The target is a Fur family transcriptional regulator from Clostridiaceae.

Target sequence: MIKNTDIFLREHGIKPSYQRKRIYEYLNEHRIHPTANDIYTALVGEIPTLSKATVYNTMNLFARCGLVDVIPIEGHEARFDPHPEAPHAHFRCTCCQKVYDVPLSFPEEAIEEALSQCQIDTFNINFTGVCKECLARNEA

Starting minibinder sequence: SLRIRQEFSEDLTLPMRVTKMQFLEDLNGNLWAILRGRLYSEDEPEESEKYGRITVEIIAKIRPKQ

Co-folded model of the target and the binder:
Amino acid sequence: MIKNTDIFLREHGIKPSYQRKRIYEYLNEHRIHPTANDIYTALVGEIPTLSKATVYNTMNLFARCGLVDVIPIEGHEARFDPHPEAPHAHFRCTCCQKVYDVPLSFPEEAIEEALSQCQIDTFNINFTGVCKECLARNEA
Amino acid sequence: SLRIRQEFSEDLTLPMRVTKMQFLEDLNGNLWAILRGRLYSEDEPEESEKYGRITVEIIAKIRPKQ
Repeated sequence: MIKNTDIFLREHGIKPSYQRKRIYEYLNEHRIHPTANDIYTALVGEIPTLSKATVYNTMNLFARCGLVDVIPIEGHEARFDPHPEAPHAHFRCTCCQKVYDVPLSFPEEAIEEALSQCQIDTFNINFTGVCKECLARNEA
Repeated sequence: SLRIRQEFSEDLTLPMRVTKMQFLEDLNGNLWAILRGRLYSEDEPEESEKYGRITVEIIAKIRPKQ
């Protein structure tokens, strides 16, 4: 688990540290194209010494070393893609901030229809809303 | 239409209303399409409001067809 992350980082020319390992593991566990602020918010409770600057600098290091792509979004914070090869989907609850894996039967045809002028190499789908646990708490 | 088969809801197919589409190039020359929208139920709008709206973001790595 952590040992595999150490080896992977070193193979890409990155000296491992606990913060760097946890940031990379977060990227791979969720695959949601997070912003730096998303990463910080998810990890600061676990790593109290983590700063937004450290996250930003780590993501720039990952980009320079080829671990992530930086997706510029006009008018918004940049997002980071850790190069997943398979399509996947996630749901983030805005109430409790938990991220759930969504086993999709989503047909790629709908995305291909919307992007019919393009060849699609990969895609990710991110849902944001209120999870069943939080909805049940509010209704009880 | 998107189908969500998971722990938050039963097998549910909800229409997606696309609100924004962007095409972007990253620093490495990769092309991206960003689609944003919302899921909703046209048949049961009160249920969508009761349980909140689900926003959807689709980020696709693309190439021009040639």

All structures here are computed models, and every binding outcome is a prediction rather than a measurement.

What does R5W+R36A+I54W+A60V do to the starting binder? It is predicted to weaken binding. Binder W54 lies against target F91 and F127, as isoleucine does, V60 adds target L115 and I120, and R36A removes a positive charge near target R79. Position 5 stays off the interface. However, the binder shifts, separating its L2 from target F127 and its I62 from target I120. The extra bulk may disturb the fit, though no single mutation can be blamed.

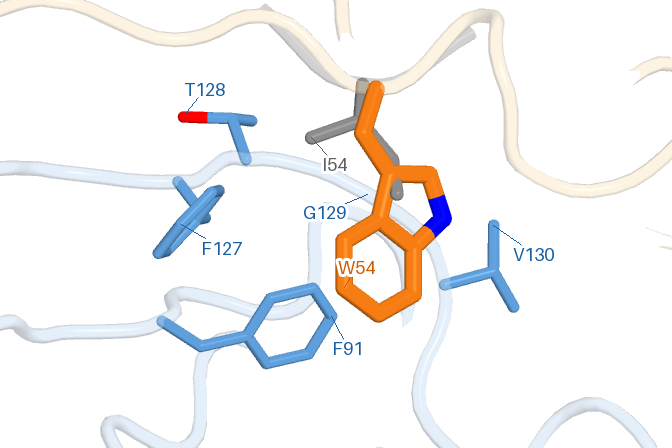
I54W beside target F91 and F127, with the old side chain gray, the new one orange and target residues blue. Dashes in these pictures mark polar contacts in a single prediction; the text goes by what most predictions agree on, which may be fewer bonds.

How does Q6N+E7L+Y51L+R53K compare with the start? It ranks about the same. Binder position 7 trades target Y100 for F127, while positions 6 and 51 let go of target P103 and L135. Position 53 remains peripheral. The lost contacts seem dispensable or compensated, and the start remains the incumbent, the best design so far.

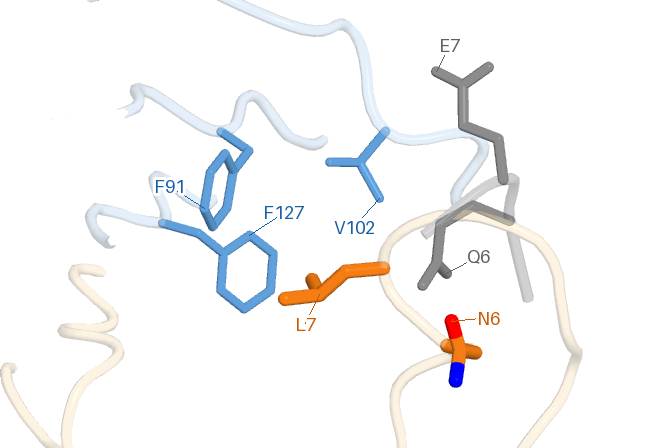
E7L and Q6N near target F91, V102 and F127, with the old binder overlaid on the new pose.

What follows from R36H+Y51F+K61A+K65R? This step is predicted to impair binding. Binder A61 keeps the backbone hydrogen bonds to target D121 and T122 but cannot make lysine's salt bridge to D69. The bridge from binder E57 to target R79 also goes, as does packing on target L135. These losses may together outweigh the new bonds from binder R65 to the target backbone.

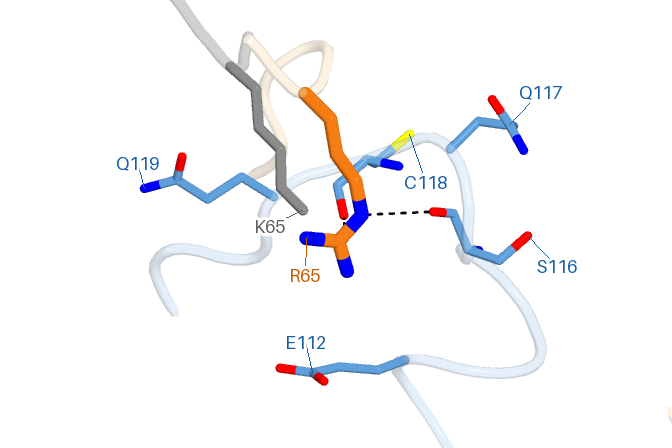
K65R beside target S116, Q117 and C118.

How does A33K+K61E fare? It ranks far worse. The complex cannot be modelled reliably, so any explanation rests on the incumbent. There, binder A33 touches hydrophobic target L115, and binder K61 pairs with target D69. The mutations plausibly bury one charge and set another against the target's acidic D69 and D121.

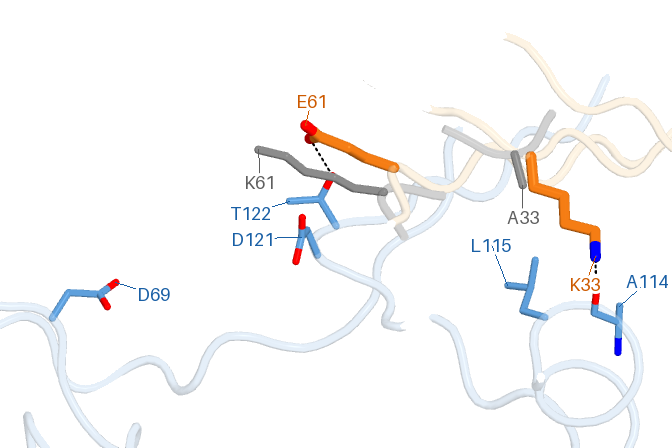
K61E and A33K with target D69, L115 and D121.

What is the effect of P15Y+A60L? Predicted binding is essentially unchanged, so neither mutation is kept. Binder position 15 makes no lasting contact either way. L60 retains alanine's contact with target F123 and extends to F106 and I120, suggesting that this hydrophobic patch has room for a larger side chain without rewarding it.

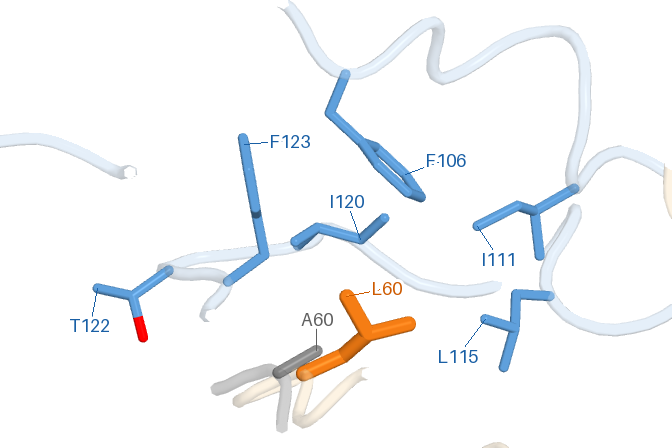
A60L among target F106, I120 and F123.

What happens with Q6F+E7Q? It is predicted to strengthen binding and becomes the incumbent. Binder position 6 leaves target P103 and sets its new ring against P107, I125 and F127. Position 7 exchanges packing on target Y100 for a backbone hydrogen bond with S105. Nearby, binder L2, I4 and F8 gain target A114, P107 and L104, respectively. An aromatic ring on this nonpolar surface probably helps seat the binder's first strand, although the two mutations are not tested separately.

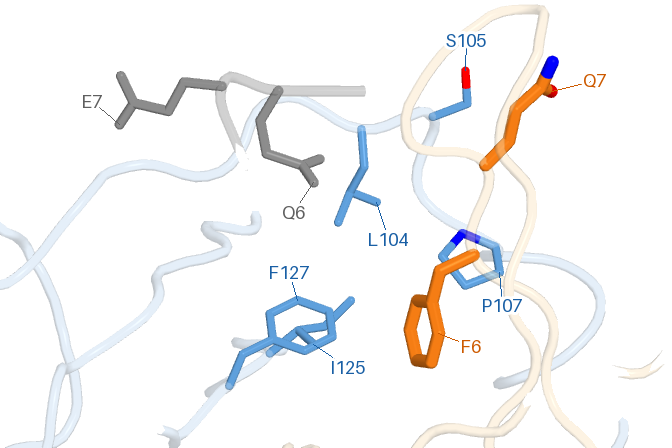
Q6F and E7Q near target S105, P107, I125 and F127, with the old binder overlaid on the new pose.

With F6 and Q7 carried forward, what does R3N+R36K do? It ranks level with the incumbent. Binder N3 only grazes target A110, where arginine has no stable contact. K36 brushes target I73 and avoids arginine's closeness to target R79, so that repulsion appears to cost little.

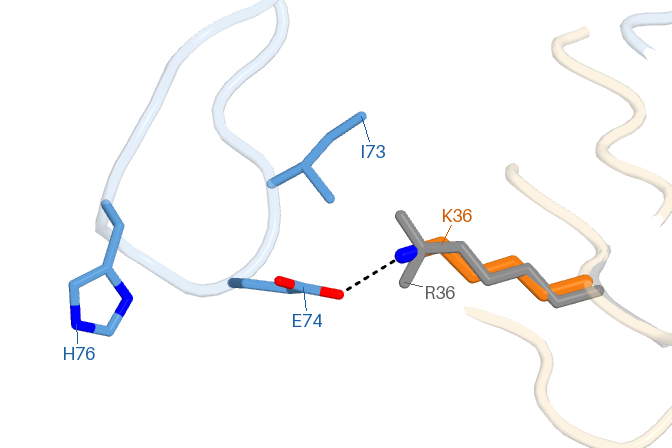
R36K near target I73, E74 and H76.

Where does F8L+L39M+I54N+T55I land? It is predicted to diminish binding sharply. Binder F8 covers target V102, L104 and F127, whereas leucine reaches only L104. Polar N54 gives up isoleucine's packing on target F91 and F127. Binder positions 39 and 55 keep their contacts, so poorer cover of the target's aromatic patch is a likely contributor.

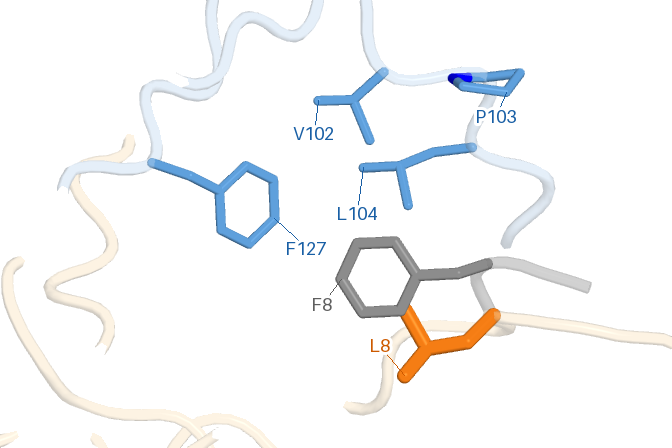
F8L beside target V102, L104 and F127.

What comes of Q7V+F8Q+L39F+R63N? It ranks far worse. Binder V7 loses the backbone bond to target S105, Q8 scarcely reaches the target, and F6 leaves target P107 and I125. Binder F39 still meets target F127, while N63 replaces the salt bridge to target D121 with a hydrogen bond. Loosening at both ends of the interface may explain the drop.

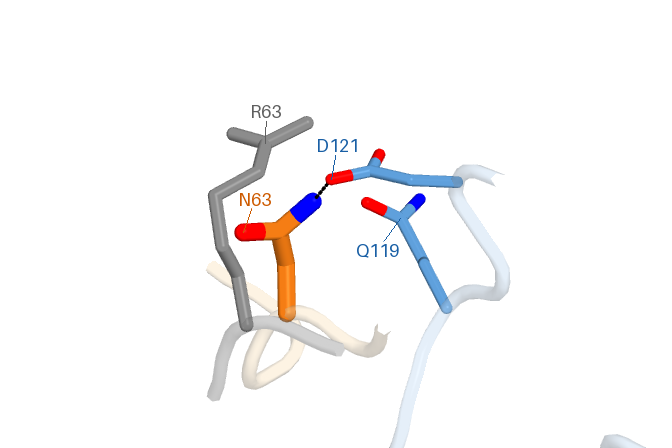
R63N beside target Q119 and D121.

How does R3N+A60L perform? It leaves predicted binding about where it is. Binder N3 again skims target A110. L60 packs on target I111 and F123 where alanine makes only glancing contacts, but binder A33 loses target L115, so gain and loss may cancel.

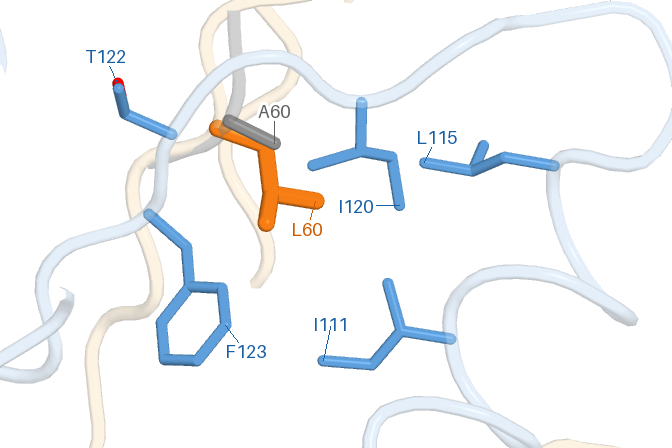
A60L among target I111, L115 and F123.

What about F23L+A33Y+E57Q+R63H? The ranking hardly moves. Binder position 23 loses target L115, while Y33 covers both L115 and I111. The salt bridges to target R79 and D121 disappear, but the backbone bonds persist, and binder H63 hydrogen-bonds to target Q119 and D121. Those bridges look replaceable when other contacts fill in.

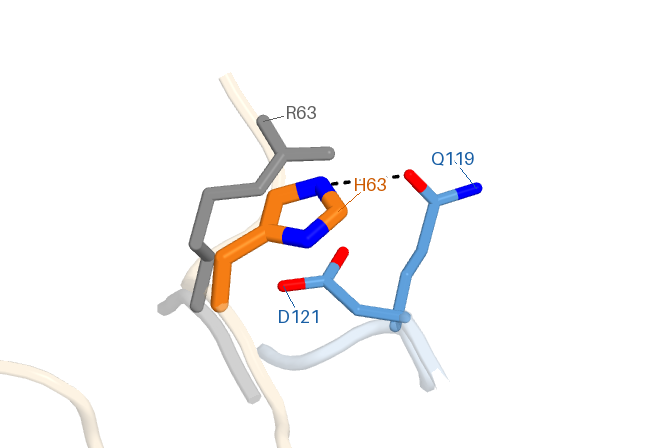
R63H beside target Q119 and D121.

What does I58W+A60M+R63I+K65T bring? It is predicted to weaken binding. Binder W58 and M60 reach more of the target's hydrophobic face, including F106 and L115, and T65 bonds to the backbone of target Q117. Yet I63 forfeits the salt bridge to target D121, and binder I4, A33 and I62 all lose packing. The larger side chains may crowd their neighbours away.

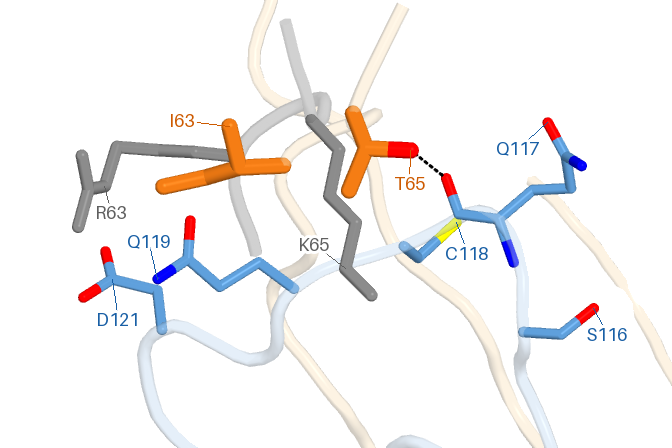
K65T and R63I along target Q117, C118, Q119 and D121.

How does Q7M+I58M compare? It ranks worse. Binder M7 keeps the backbone bond to target S105, and M58 touches target I111 and I125 just as isoleucine does. Binder I4 and F6 move off target P107 and onto A114 and F106. These exchanges do not clearly explain the result, though branched isoleucine may suit the strand at 58 better than flexible methionine.

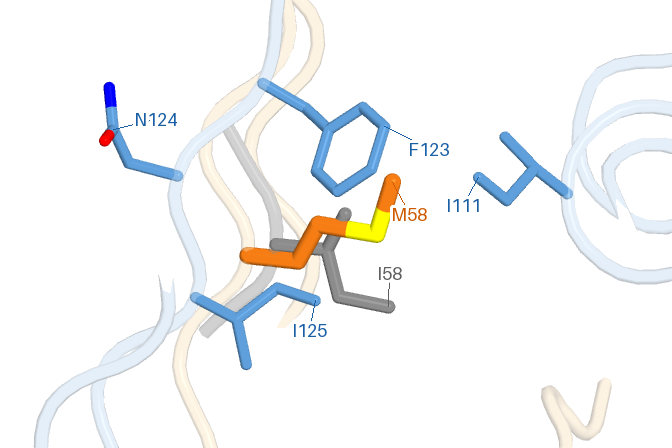
I58M beside target I111 and I125.

What is the result of Q22M+I59V? Predicted binding holds steady. Binder position 22 loses only faint contacts with target I73 and E74. Position 59 swaps target H33 for P72 and keeps its backbone bond to N124. The bridge between binder E57 and target R79 vanishes, again without evident cost.

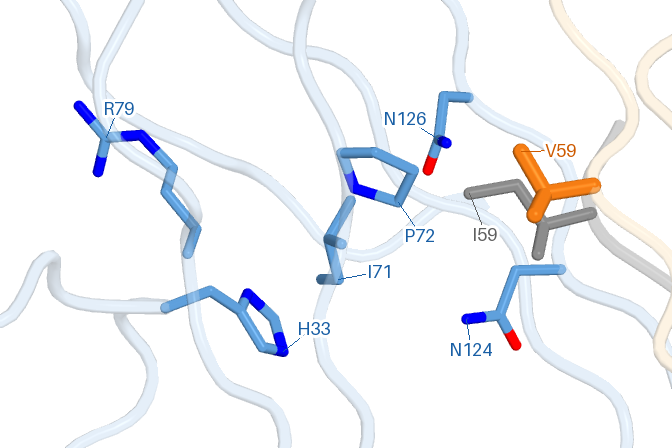
I59V near target H33, P72 and N124.

How does F8V+L35Q+I54P+K65M turn out? It is predicted to impair binding. Binder P54 no longer packs on target F91 and F127, Q35 leaves target L115, and V8 retains only target V102. M65 still lies against target Q117 and C118. Binder L14 and M21 pick up target F127 and L115, but apparently do not make up for the lost hydrophobic packing. Proline may also distort the strand.

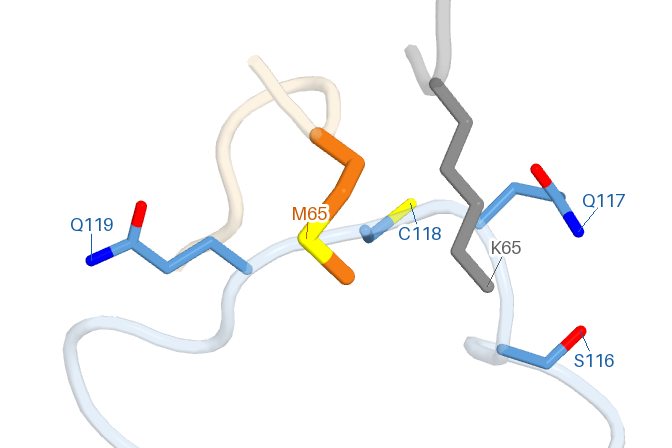
K65M beside target S116, Q117 and C118.

What does P15F+T19K+A33V+A60M change? It ranks about even with the incumbent. Binder positions 15 and 19 stay clear of the target, and V33 keeps alanine's contact with target L115. M60 spreads over target I111, L115, I120 and F123, while binder I58 loses target I111 and F6 loses target F127. Enlarging position 60 again seems mainly to redistribute packing.

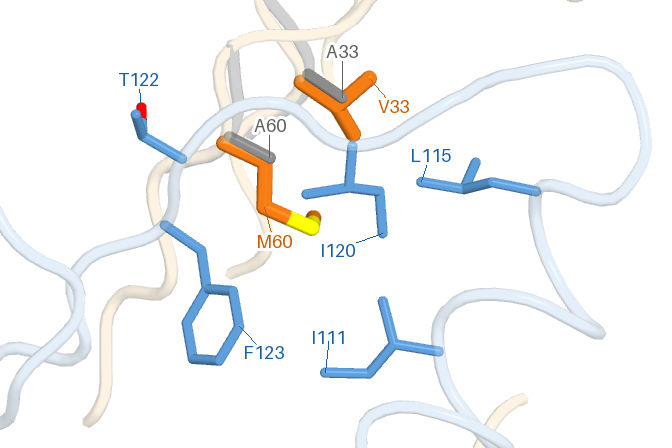
A60M and A33V among target I111, L115, I120 and F123.

Where does F8M+Q22N+E57K+I59E leave the design? It is predicted to boost binding, and all four mutations enter the incumbent. Binder K57 and E59 keep their backbone bonds to target N126 and N124, while giving up the bridge to R79 and packing on H33. M8 rests on target P103 instead of V102, L104 and F127, and N22 is off the interface. The binder shifts, bringing its I4, F6 and Q7 against target A114, A110 and S105. This reseating may supply the gain, since the mutated residues' own contacts do not explain it.

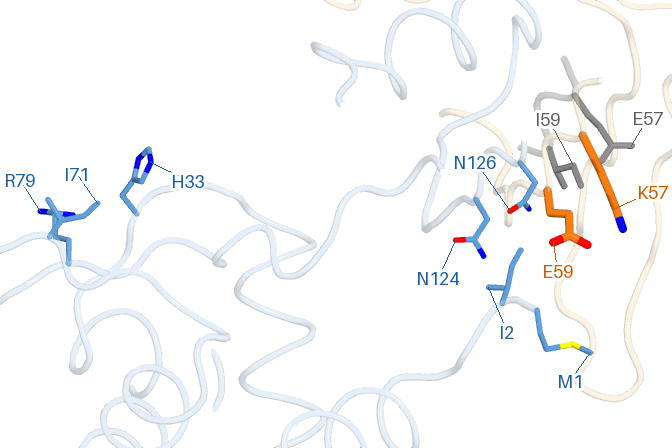
I59E and E57K near target H33, R79, N124 and N126.

On this incumbent, what does L2N+I4H+F6L+K65R do? It is predicted to weaken binding greatly. Binder N2 and H4 abandon the target helix at A110 and A114, and L6 meets target F127 in place of L104, A110 and I125. The pose changes, and binder Q7 loses its bond to target S105. R65 adds bonds to the target backbone, but the loss of hydrophobic anchors near the binder's N terminus probably dominates.

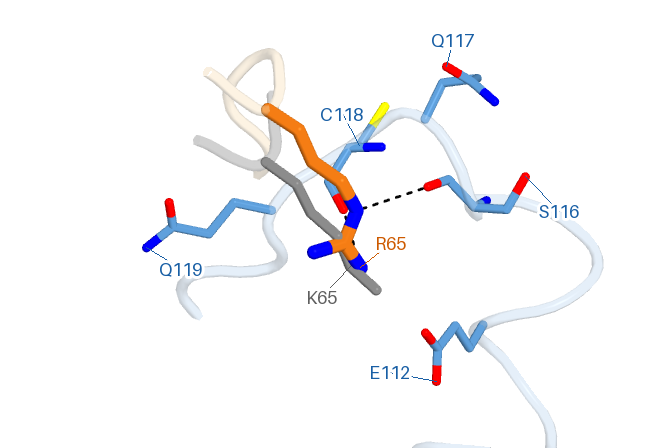
K65R near target S116, Q117 and C118, with the old binder overlaid on the new pose.

How does L2M+R5S+T55V+E59L fare? It ranks far worse. Binder M2 still touches target A114, S5 is marginal like the arginine it replaces, and V55 and L59 keep their backbone bonds to target T128 and N124. The binder nevertheless moves, parting its I4, F6 and M21 from target A114, A110 and L115. That lost packing may be the cost, but the contacts do not reveal which mutation causes it.

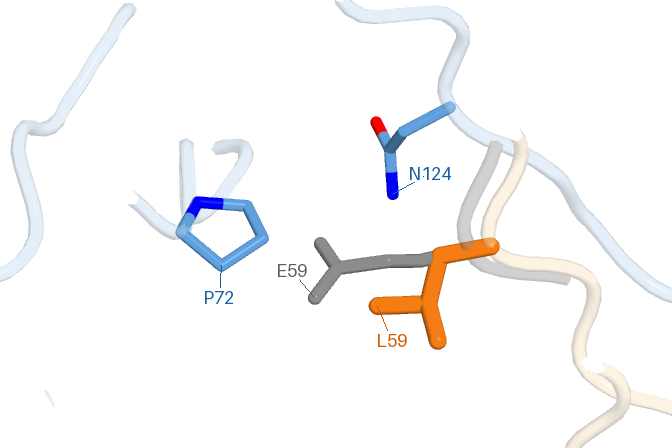
E59L near target P72 and N124, with the old binder overlaid on the new pose.

The best design overall combines Q6F+E7Q with F8M+Q22N+E57K+I59E. It ranks far better than the start, and its interface is modelled with confidence.

Final sequence: SLRIRFQMSEDLTLPMRVTKMNFLEDLNGNLWAILRGRLYSEDEPEESEKYGRITVKIEAKIRPKQ

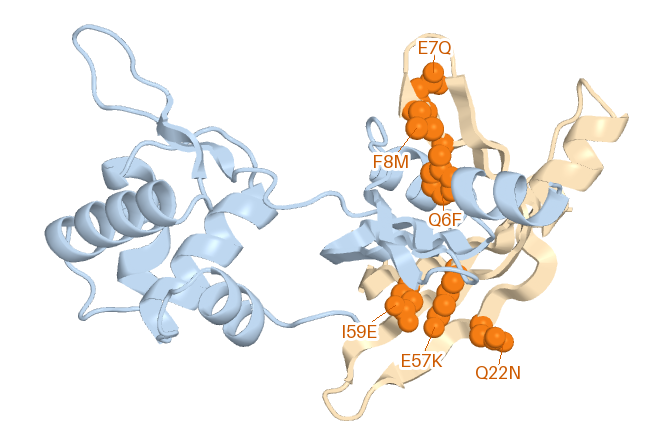
The whole final complex, with the target pale blue, the binder pale orange and side chains that differ from the start as orange spheres.

The predictions favor a binder that pairs a strand with the target's own. Binder T55, K57, E59, K61, R63 and K65 form backbone hydrogen bonds along the target from T128 back to Q117. Hydrophobic side chains flank this pairing: binder L14, L39, I54 and V56 gather on target F127, with I54 also on F91; binder I58 meets target I111 and I125; and binder M21, A33 and L35 cover target L115. The favored N terminus sets nonpolar L2, I4 and aromatic F6 against the target helix at A110 and A114, with binder Q7 bonded to the backbone of target S105.

The models also favor isoleucine at binder positions 54 and 58, threonine at 55 and lysine at 61 and 65. Every step replacing one of these ranks lower, though always with other mutations alongside. Position 63 accepts arginine or histidine opposite target D121, and position 8 accepts phenylalanine or methionine. Extra bulk at 60 brings no predicted gain, and a salt bridge to target R79 appears unnecessary. The changes to avoid, on these predictions, are polar residues at the hydrophobic anchors, an acid at binder position 61, and combinations that pull the first strand off the target.